# Nanobody substitutions at a thioredoxin interface

The target is thioredoxin from Companilactobacillus.

Target sequence: MNNMKTFEDYGVKDWHEVTKEGKHIMFWHADWCPDCKFIEPKLPELEQEYSDFNWISFNRDDNMEIAQELGIMGIPSFIIIENGKEIGRLVNKDRKTKEEVETFINSVVNK

Starting nanobody, numbered sequentially along the chain: QVQLQESGGGLVQPGGSLRLSCAASGFTFSDEHMYWVRQAPEKGLEWVSVIDKITGDAYYADSVKGRFTVSRDNAKNTLYLQMNSLKPEDAAQYYCAKDQDGYLFGPGAVRGQGTQVTVSS

Structure prediction before any mutation:
Amino acid sequence: MNNMKTFEDYGVKDWHEVTKEGKHIMFWHADWCPDCKFIEPKLPELEQEYSDFNWISFNRDDNMEIAQELGIMGIPSFIIIENGKEIGRLVNKDRKTKEEVETFINSVVNK
Amino acid sequence: QVQLQESGGGLVQPGGSLRLSCAASGFTFSDEHMYWVRQAPEKGLEWVSVIDKITGDAYYADSVKGRFTVSRDNAKNTLYLQMNSLKPEDAAQYYCAKDQDGYLFGPGAVRGQGTQVTVSS
């Protein structure tokens, strides 16, 4: 079962409060999204592989204002935040493999 | 132009069954995830089901799991929803849909006119 914390679990309205310190990965999804269902079984492996990041689940239907602010134009999508600053994004509607997500994260951290 | 046409709605008693159809045209049907959504009077749209364009896997809202079955026939450009064990809370206008740019409920989403399902004793 996916045990990633949701944004709502933090009990705040401002996502900047959650991401202002440390390294974070936002995972954007929706319940109706089959491409999200494709990557979701691989997320526990990714969380373990990149355990130095705090992974945060964002349901886009529940967080439309934040999605608009960040320009989340498709799902599943990933955004990397370090110390309150976005340092990378993989944002589009395309279905993504575990390997594609790994390549994205590595490209951001190995700059 | 994209067109979706739902049919098969009607009046049934609780516990009854209906099979909805959705004829599609104006796009490559087999390239799209296809969805069923519904709207009860004075309520918002509710996602019901999706069938994955690549795997053919079906997913359902919790409220309909085990009672509804979505299927597609790509040769006929047709989406189906078999609804069994219908309950009064299933009464709604039912729409087939395709998403636009990852939005199912936004202004870019494509839906037909819908077909009415009424469940009453």
């Amino acid at each position: 079962m996916n045990n990633m914390k949701t944004f709502e679990d933090y009990g705040v309205k401002d996502w900047h409060e959650v991401t202002k310190e440390g390294k974070h990965i936002m995972f954007w999804h929706a319940d109706w999204c089959p491409d999200c269902k494709f990557i979701e079984p691989k997320l526990p492996e990714l969380e373990q592989e990149y355990s130095d990041f705090n992974w945060i689940s964002f349901n886009r239907d529940d967080n439309m204002e934040i999605a608009q602010e960040l320009g989340i134009m498709g799902i599943p999508s990933f955004i990397i935040i370090e110390n309150g600053k976005e340092i990378g994004r993989l944002v589009n509607k395309d279905r993504k493999t575990k390997e594609e997500v790994e390549t994205f994260i590595n490209s951001v951290v190995n700059k | 132009q994209v067109q979706l046409q739902e049919s098969g709605g009607g009046l049934v008693q609780p516990g009854g069954s209906l099979r909805l159809s959705c004829a599609a045209s104006g796009f490559t049907f087999s390239d799209e995830h296809m969805y069923w959504v519904r709207q009860a009077p004075e309520k918002g749209l509710e996602w019901v089901s999706v069938i994955d364009k690549i795997t053919g896997d079906a997913y359902y809202a919790d409220s309909v799991k085990g009672r509804f079955t979505v299927s597609r026939d790509n040769a006929k450009n047709t989406l189906y929803l078999q609804m069994n064990s219908l309950k009064p809370e299933d009464a709604a206008q039912y729409y087939c849909a395709k998403d636009q740019d990852g939005y199912l409920f936004g202004p870019g989403a494509v839906r037909g006119q819908g077909t009415q399902v009424t469940v009453s004793s």

Every structure and outcome here comes from prediction, and none has been measured.

## Trial 1: D101->G, G102->H, Y103->D

In the binder's CDR3, D101 grazes target M73, G74 and K93, and the G102 backbone hydrogen-bonds to target R60. Y103 lies against target R60 and M73 and bonds to the I72 backbone.

Together the substitutions are predicted to improve binding, and this variant becomes the reference. H102 keeps the backbone bond, packs against target M73 and G74, and bonds to the M73 backbone, while D103 forms a salt bridge with R60. These gains plausibly outweigh the lost tyrosine contacts.

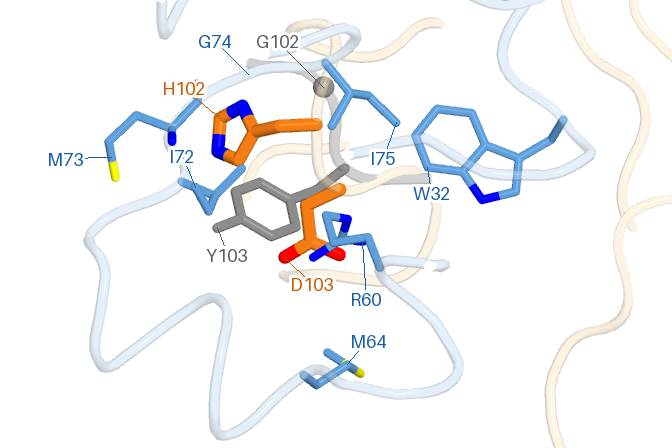
G102->H and Y103->D near target R60, I72 and M73, with old side chains gray, new ones orange and target residues blue. These views use one predicted model apiece and draw its polar contacts as dashes; the discussion ignores those that don't recur across predictions.

## Trial 2: G101->I, H102->W

Binder G101 only brushes target K93, while H102 engages R60, M73 and G74. Predicted binding is essentially unchanged, so the reference stays. I101 reaches target W32, W102 spreads over R60, A67, I72 and M73, and binder D99 pairs with K93. However, the D103 salt bridge and the packing of binder L104 on W32 disappear, which suggests an even trade.

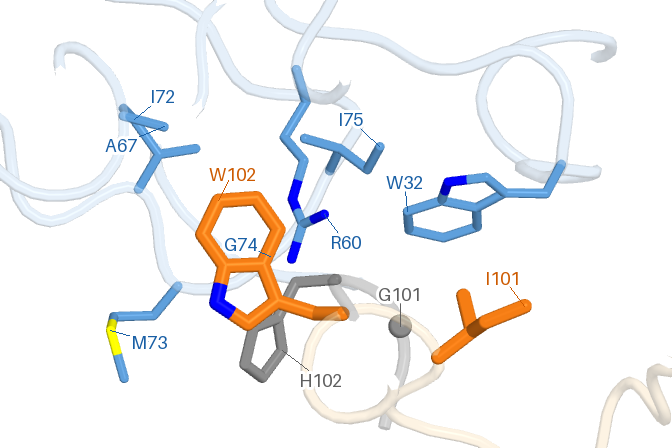
H102->W and G101->I with target W32, R60, A67, I72 and M73.

## Trial 3: D99->A, Q100->L, D103->Q

Binder D99 and Q100 lightly touch target W32 and K93, respectively, and D103 pairs with R60. This set is expected to hurt. A99 and L100 find no lasting partner, and Q103 only skims W32 and R60. The lost salt bridge is a possible cause, though its effect is not isolated.

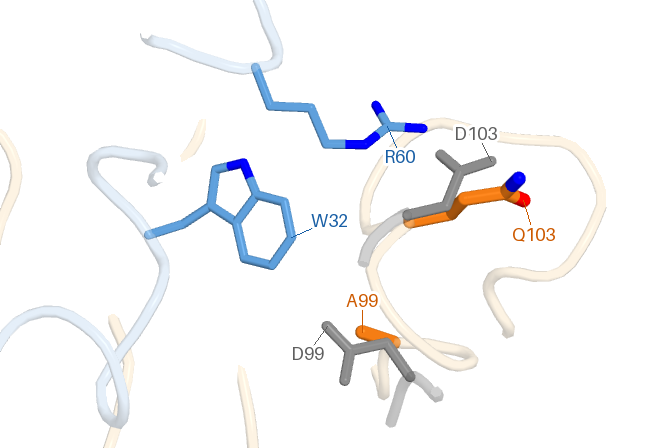
D103->Q and D99->A beside target W32 and R60.

## Trial 4: Y35->D, G101->F, F105->Y

Y35 in the binder's CDR1 rests on target W32 and P34, while G101 and F105 make glancing contact with K93 and W32, respectively. The substitutions are predicted to impair binding severely. The nanobody cannot be placed reliably, leaving no new contacts to inspect. One plausible cost is putting a carboxylate against a largely nonpolar tryptophan and proline.

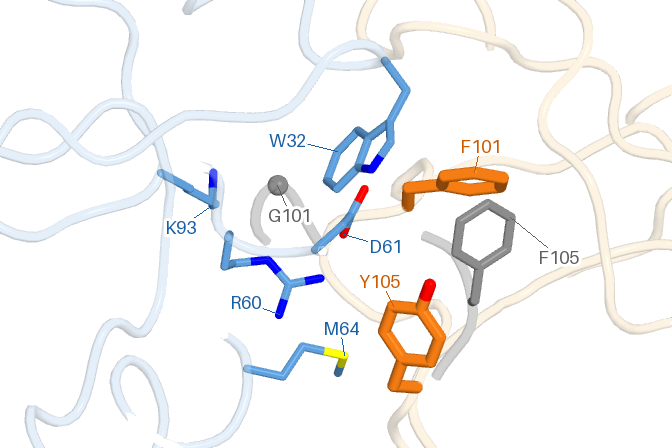
G101->F and F105->Y, overlaid on the reference pose, near target W32, R60 and K93.

## Trial 5: H33->D, D103->V, L104->I

Binder H33 packs against target P34 and D35 and hydrogen-bonds to the latter. D103 pairs with target R60, and L104 sits on W32.

Replacing them is expected to hurt. I104 still meets W32, but D33 keeps only P34 and V103 has no stable partner. Binder I54 also leaves target R95, and H102 trades M73 for I75. Repulsion between the new aspartate and target D35 may compound the loss of the salt bridge.

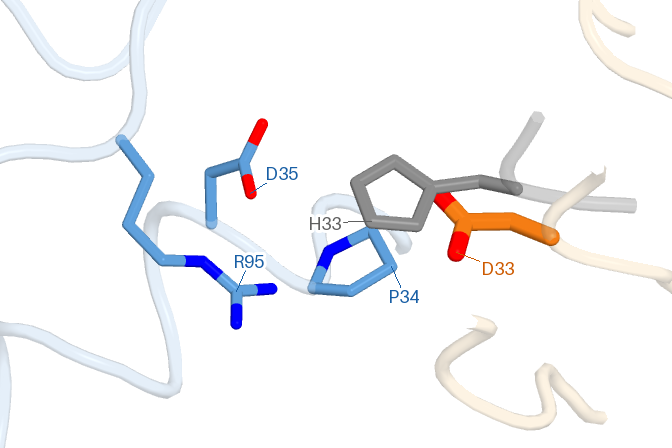
H33->D with target P34, D35 and R95.

## Trial 6: K53->Y, G101->D

K53 in the binder's CDR2 has no persistent contact, and G101 just reaches target K93. The pair is expected to help and is carried into the new reference. Y53 also stays off the target, whereas D101 packs against K93 and binder F105 settles onto target W32. An acid beside a lysine is chemically reasonable, but no salt bridge is modelled, and an indirect contribution from Y53 remains possible.

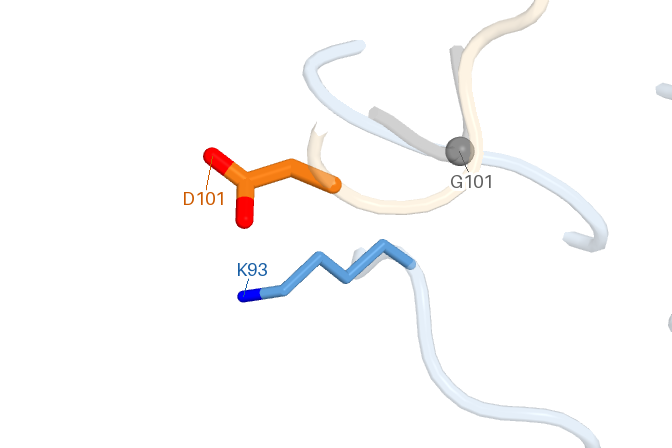
G101->D beside target K93, with the previous binder overlaid on the new pose.

## Trial 7: Y35->W, D52->F, F105->V

Binder Y35 contacts target W32 and P34, and F105 contacts W32. D52 lies against P34 and forms a salt bridge with target R95. Binding is predicted to be greatly impaired, and no dependable pose emerges. Phenylalanine cannot preserve the salt bridge, and the larger rings may crowd P34, although this is inference from the reference structure.

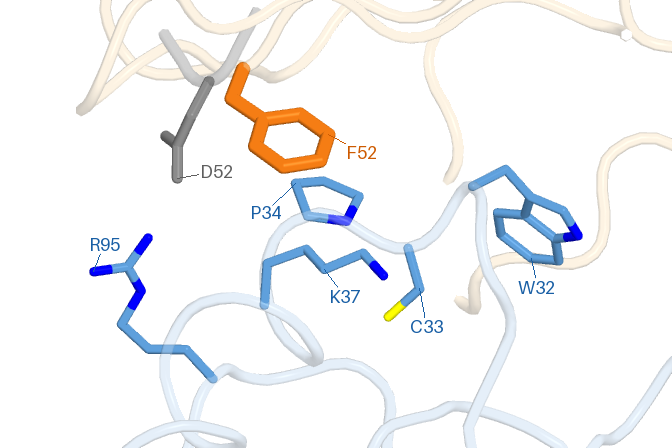
D52->F near target P34, K37 and R95.

## Trial 8: D52->G, Y59->F, L104->F

In the reference, binder D52 engages target P34 and R95, Y59 leans on K37, and L104 covers W32. These substitutions are expected to hurt badly.

The nanobody shifts. F59 touches P34 and K37, but G52 loses contact and F104 merely grazes R60. Binder P107 moves onto W32 as F105 leaves it, Y35 loses P34, and the D103 salt bridge breaks. The original side chains probably help set the orientation of the whole binder.

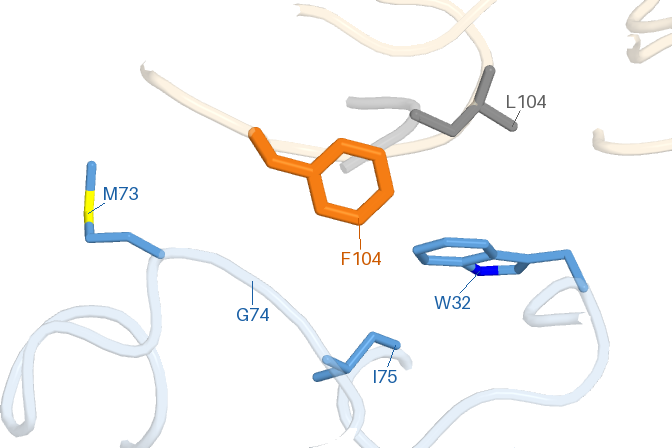
L104->F with target W32, M73, G74 and I75, the reference binder overlaid on the new pose.

## Trial 9: H33->V, I54->D, H102->Y

As the current reference sits, binder H33 touches target P34, I54 packs against R95, and H102 hydrogen-bonds to D35 and the K93 backbone. The combination is predicted to impair binding sharply.

V33 retains P34, D54 makes no stable contact, and Y102 rests on K93 without the histidine's hydrogen bonds. Binder Y59 gains P34 while Y35 and D52 lose it, and D52 ends up near target D35. Lost bonds and repulsion between these acids could both contribute.

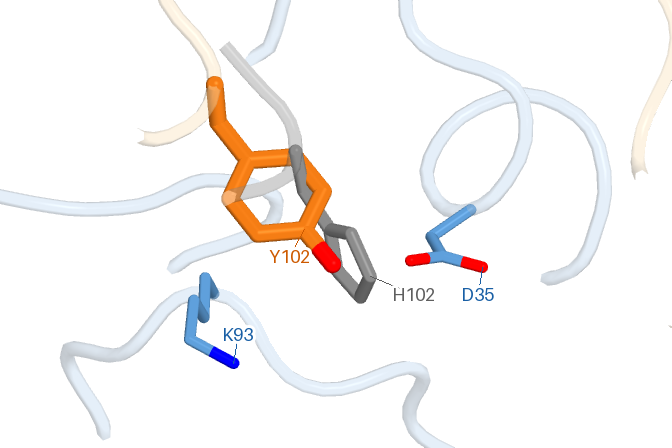
H102->Y near target D35 and K93.

## Trial 10: Y53->R, H102->N, D103->Q

Binder Y53 has no regular partner, H102 bonds to target D35 and K93, and D103 pairs with R60. The changes are expected neither to help nor to hurt, and the reference is retained.

R53 stays free and Q103 gives up the salt bridge. N102 bonds through its backbone to R60, packs against target G74, I75 and K93, and bonds to the I75 backbone. This may compensate, which would explain why D103->Q fares better here than in trial 3.

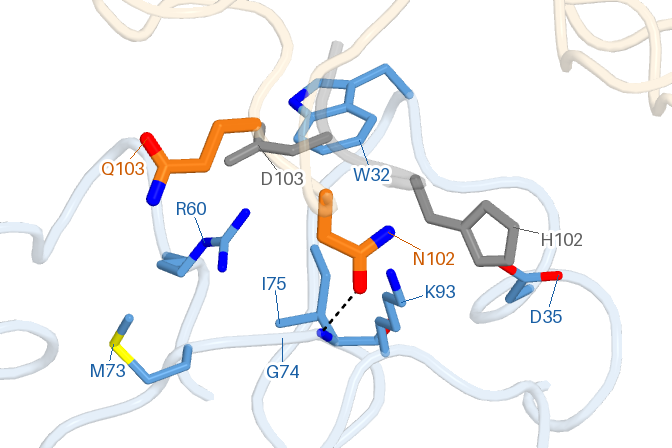
H102->N and D103->Q with target D35, R60, G74, I75 and K93.

## Trial 11: Y35->I, V50->Y

Binder Y35 and V50 both lie against target P34, and Y35 also meets W32. Changing them is expected to hurt a great deal, and the modelled placement is too uncertain to read contacts from. Losing the ring at position 35 while adding bulk at 50 may spoil the fit around the proline.

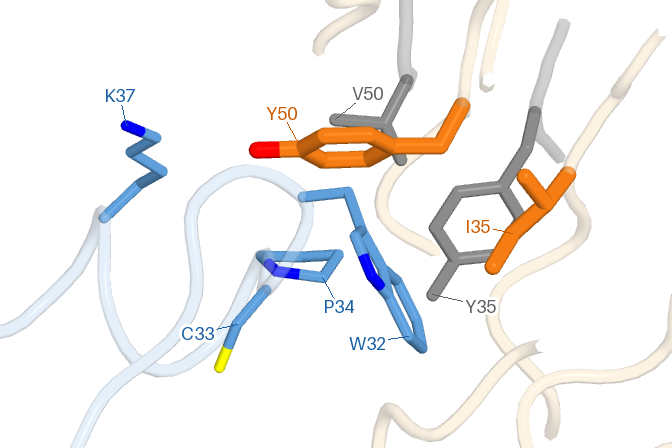
V50->Y and Y35->I near target W32, P34 and K37.

## Trial 12: Y59->V, L104->W

Binder Y59 rests against target K37, and L104 against W32. The pair is predicted to impair binding heavily. V59 keeps K37 and W104 spans W32, G74 and I75, but the nanobody moves. As in trial 8, binder P107 takes over from F105 on W32, Y35 leaves P34, and D103 parts from R60. Both trials put an aromatic at 104, suggesting that bulk there displaces the binder, though both also change Y59.

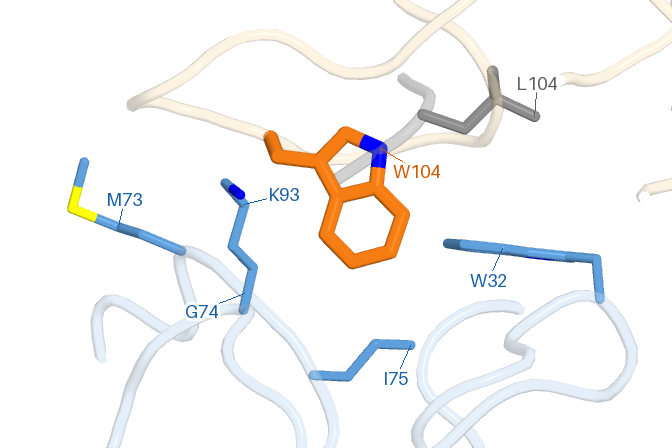
L104->W with target W32, G74 and I75, the reference binder overlaid on the new pose.

## Trial 13: V50->I, D101->A, L104->Q

Binder V50, D101 and L104 pack against target P34, K93 and W32, respectively. This variant is expected to hurt binding.

In a shifted pose, I50 touches W32 and P34, A101 loses contact, and Q104 only brushes R60. Binder Q100 and P107 reach W32, and Q100 bonds to the target I75 backbone. Those gains apparently do not repay the loss of Y35 packing and the D103 salt bridge.

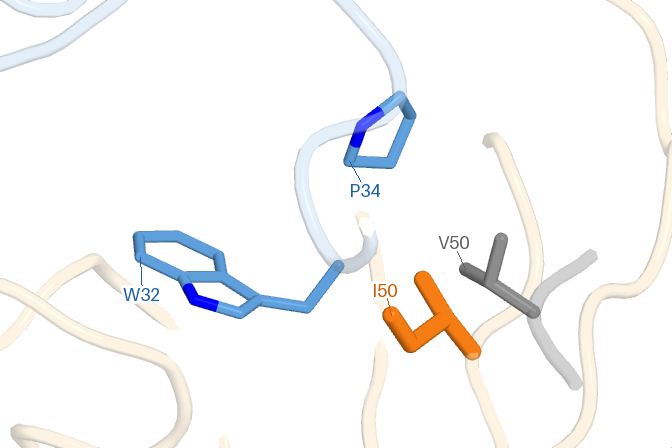
V50->I beside target W32 and P34.

## Trial 14: Y35->F, H102->G, F105->L

Binder Y35 sits on target W32 and P34, H102 bonds to D35 and the K93 backbone, and F105 contacts W32. The substitutions are predicted to improve binding, making this the reference.

F35 keeps W32, L105 reaches target D61, and G102 makes only light contacts. Binder H33 now packs against target D35, D99 against W32, and D101 against M73. Binder W47 loses target D31, and the D103 salt bridge goes too. Smaller side chains may let neighbouring residues settle closer, but no single substitution can take the credit.

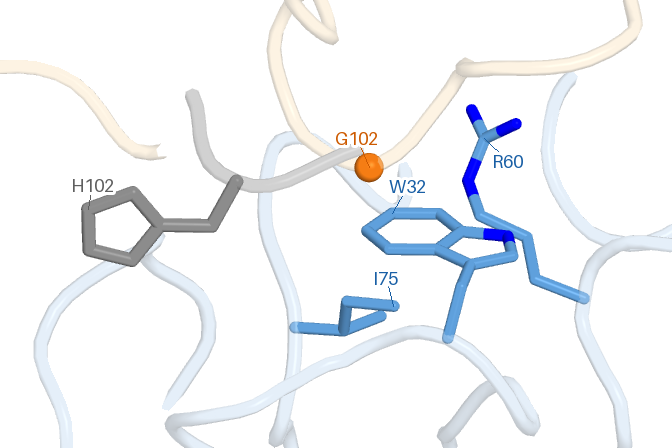
H102->G near target W32, R60 and I75, with the previous binder overlaid on the new pose.

## Trial 15: D99->M, G102->Y, D103->R

Binder D99 lies on target W32, G102 skims W32, R60, G74 and I75, and D103 grazes R60. Predicted binding is strongly impaired.

M99 keeps W32, and Y102 gains a backbone bond to R60 and packing on M73, G74 and K93. R103 finds no partner. Binder H33 loses its packing on D35, and D101 loses M73 and its main-chain hydrogen bond with target G74. The tyrosine may push the loop out of place, and the arginine may be repelled by R60.

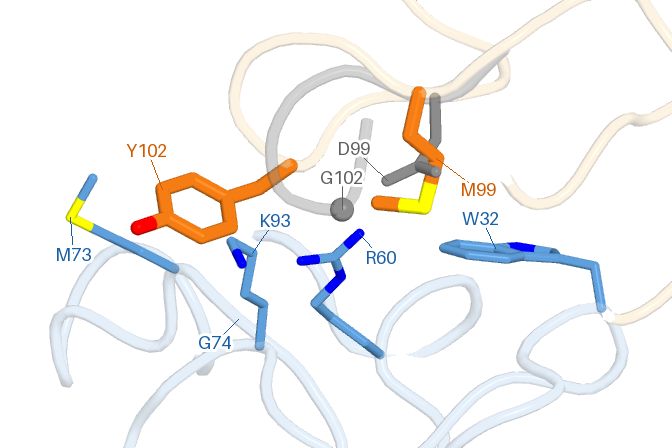
G102->Y and D99->M with target W32, R60, M73 and G74, the reference binder overlaid on the new pose.

## Trial 16: D99->L, D103->N

Binder D99 contacts target W32, while D103 is at the edge of contact with R60. Neutralizing both is expected to hurt. L99 still packs against W32, and N103 brushes W32, R60, D61 and M64. Binder D101 loses its backbone bond to G74 and L105 leaves D61, so the aspartates may help by shaping CDR3.

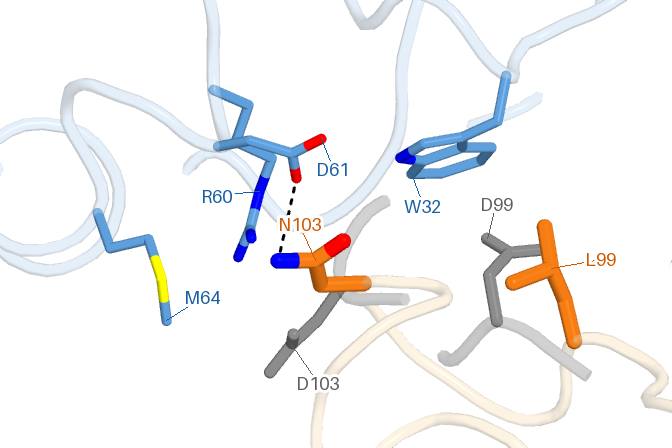
D103->N and D99->L near target W32, R60, D61 and M64.

## Trial 17: H33->F, D99->G, L105->V

Binder H33 lies against target P34 and D35 and hydrogen-bonds to D35, while D99 meets W32 and L105 meets D61. These changes are predicted to impair binding by a wide margin.

F33 preserves the packing but cannot make the bond, and G99 and V105 lose contact. Binder D101 again releases M73 and G74. Binder W47 regains target D31, and D103 packs on W32 and recovers its R60 salt bridge, which seems too little to offset the losses.

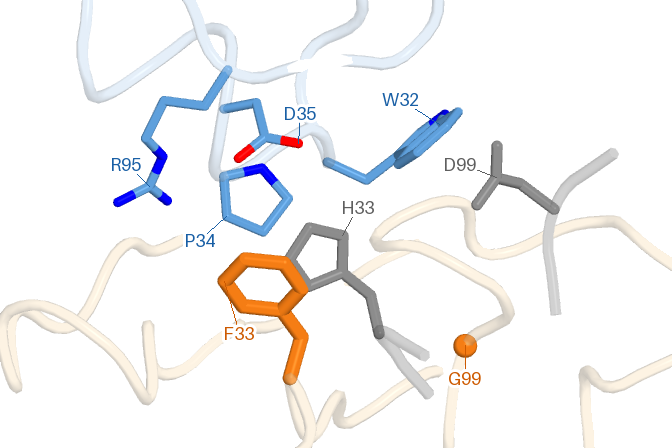
H33->F and D99->G with target W32, P34 and D35.

## What the predictions favor

The best design is the trial 14 variant, predicted to bind far better than the start, with a confidently modelled interface. Its net substitutions are Y35->F, K53->Y, Y103->D and F105->L, since positions 101 and 102 return to their starting residues.

Final sequence: QVQLQESGGGLVQPGGSLRLSCAASGFTFSDEHMFWVRQAPEKGLEWVSVIDYITGDAYYADSVKGRFTVSRDNAKNTLYLQMNSLKPEDAAQYYCAKDQDGDLLGPGAVRGQGTQVTVSS

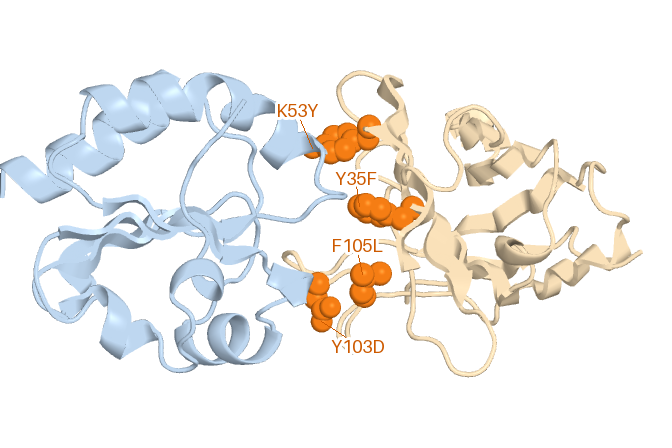
The final complex, with the target pale blue, the binder pale orange and side chains that differ from the start as orange spheres.

The predictions favor a close, mostly nonpolar fit around target W32 and P34. Binder F35, W47 and L104 meet the tryptophan, along with D99, and a compact V50 meets the proline. Around them, binder H33 hydrogen-bonds to target D35, and the acids E32 and D52 pair with target K93 and R95. Binder I54 and Y59 supply packing against target R95 and K37.

In CDR3, the favored arrangement has aspartates at 99 and 103, glycine at 102, leucine at 105 against target D61, and D101 lying on target M73 with a backbone bond to G74. The salt bridge to target R60 appears dispensable when other contacts compensate.

Because the substitutions come in groups, the cautions are inferences. The predictions disfavor replacing binder L104 or D52, putting acids at 33, 35 or 54, and crowding target P34 with larger rings. Added contacts tend not to help predicted binding when they dislodge those already in place.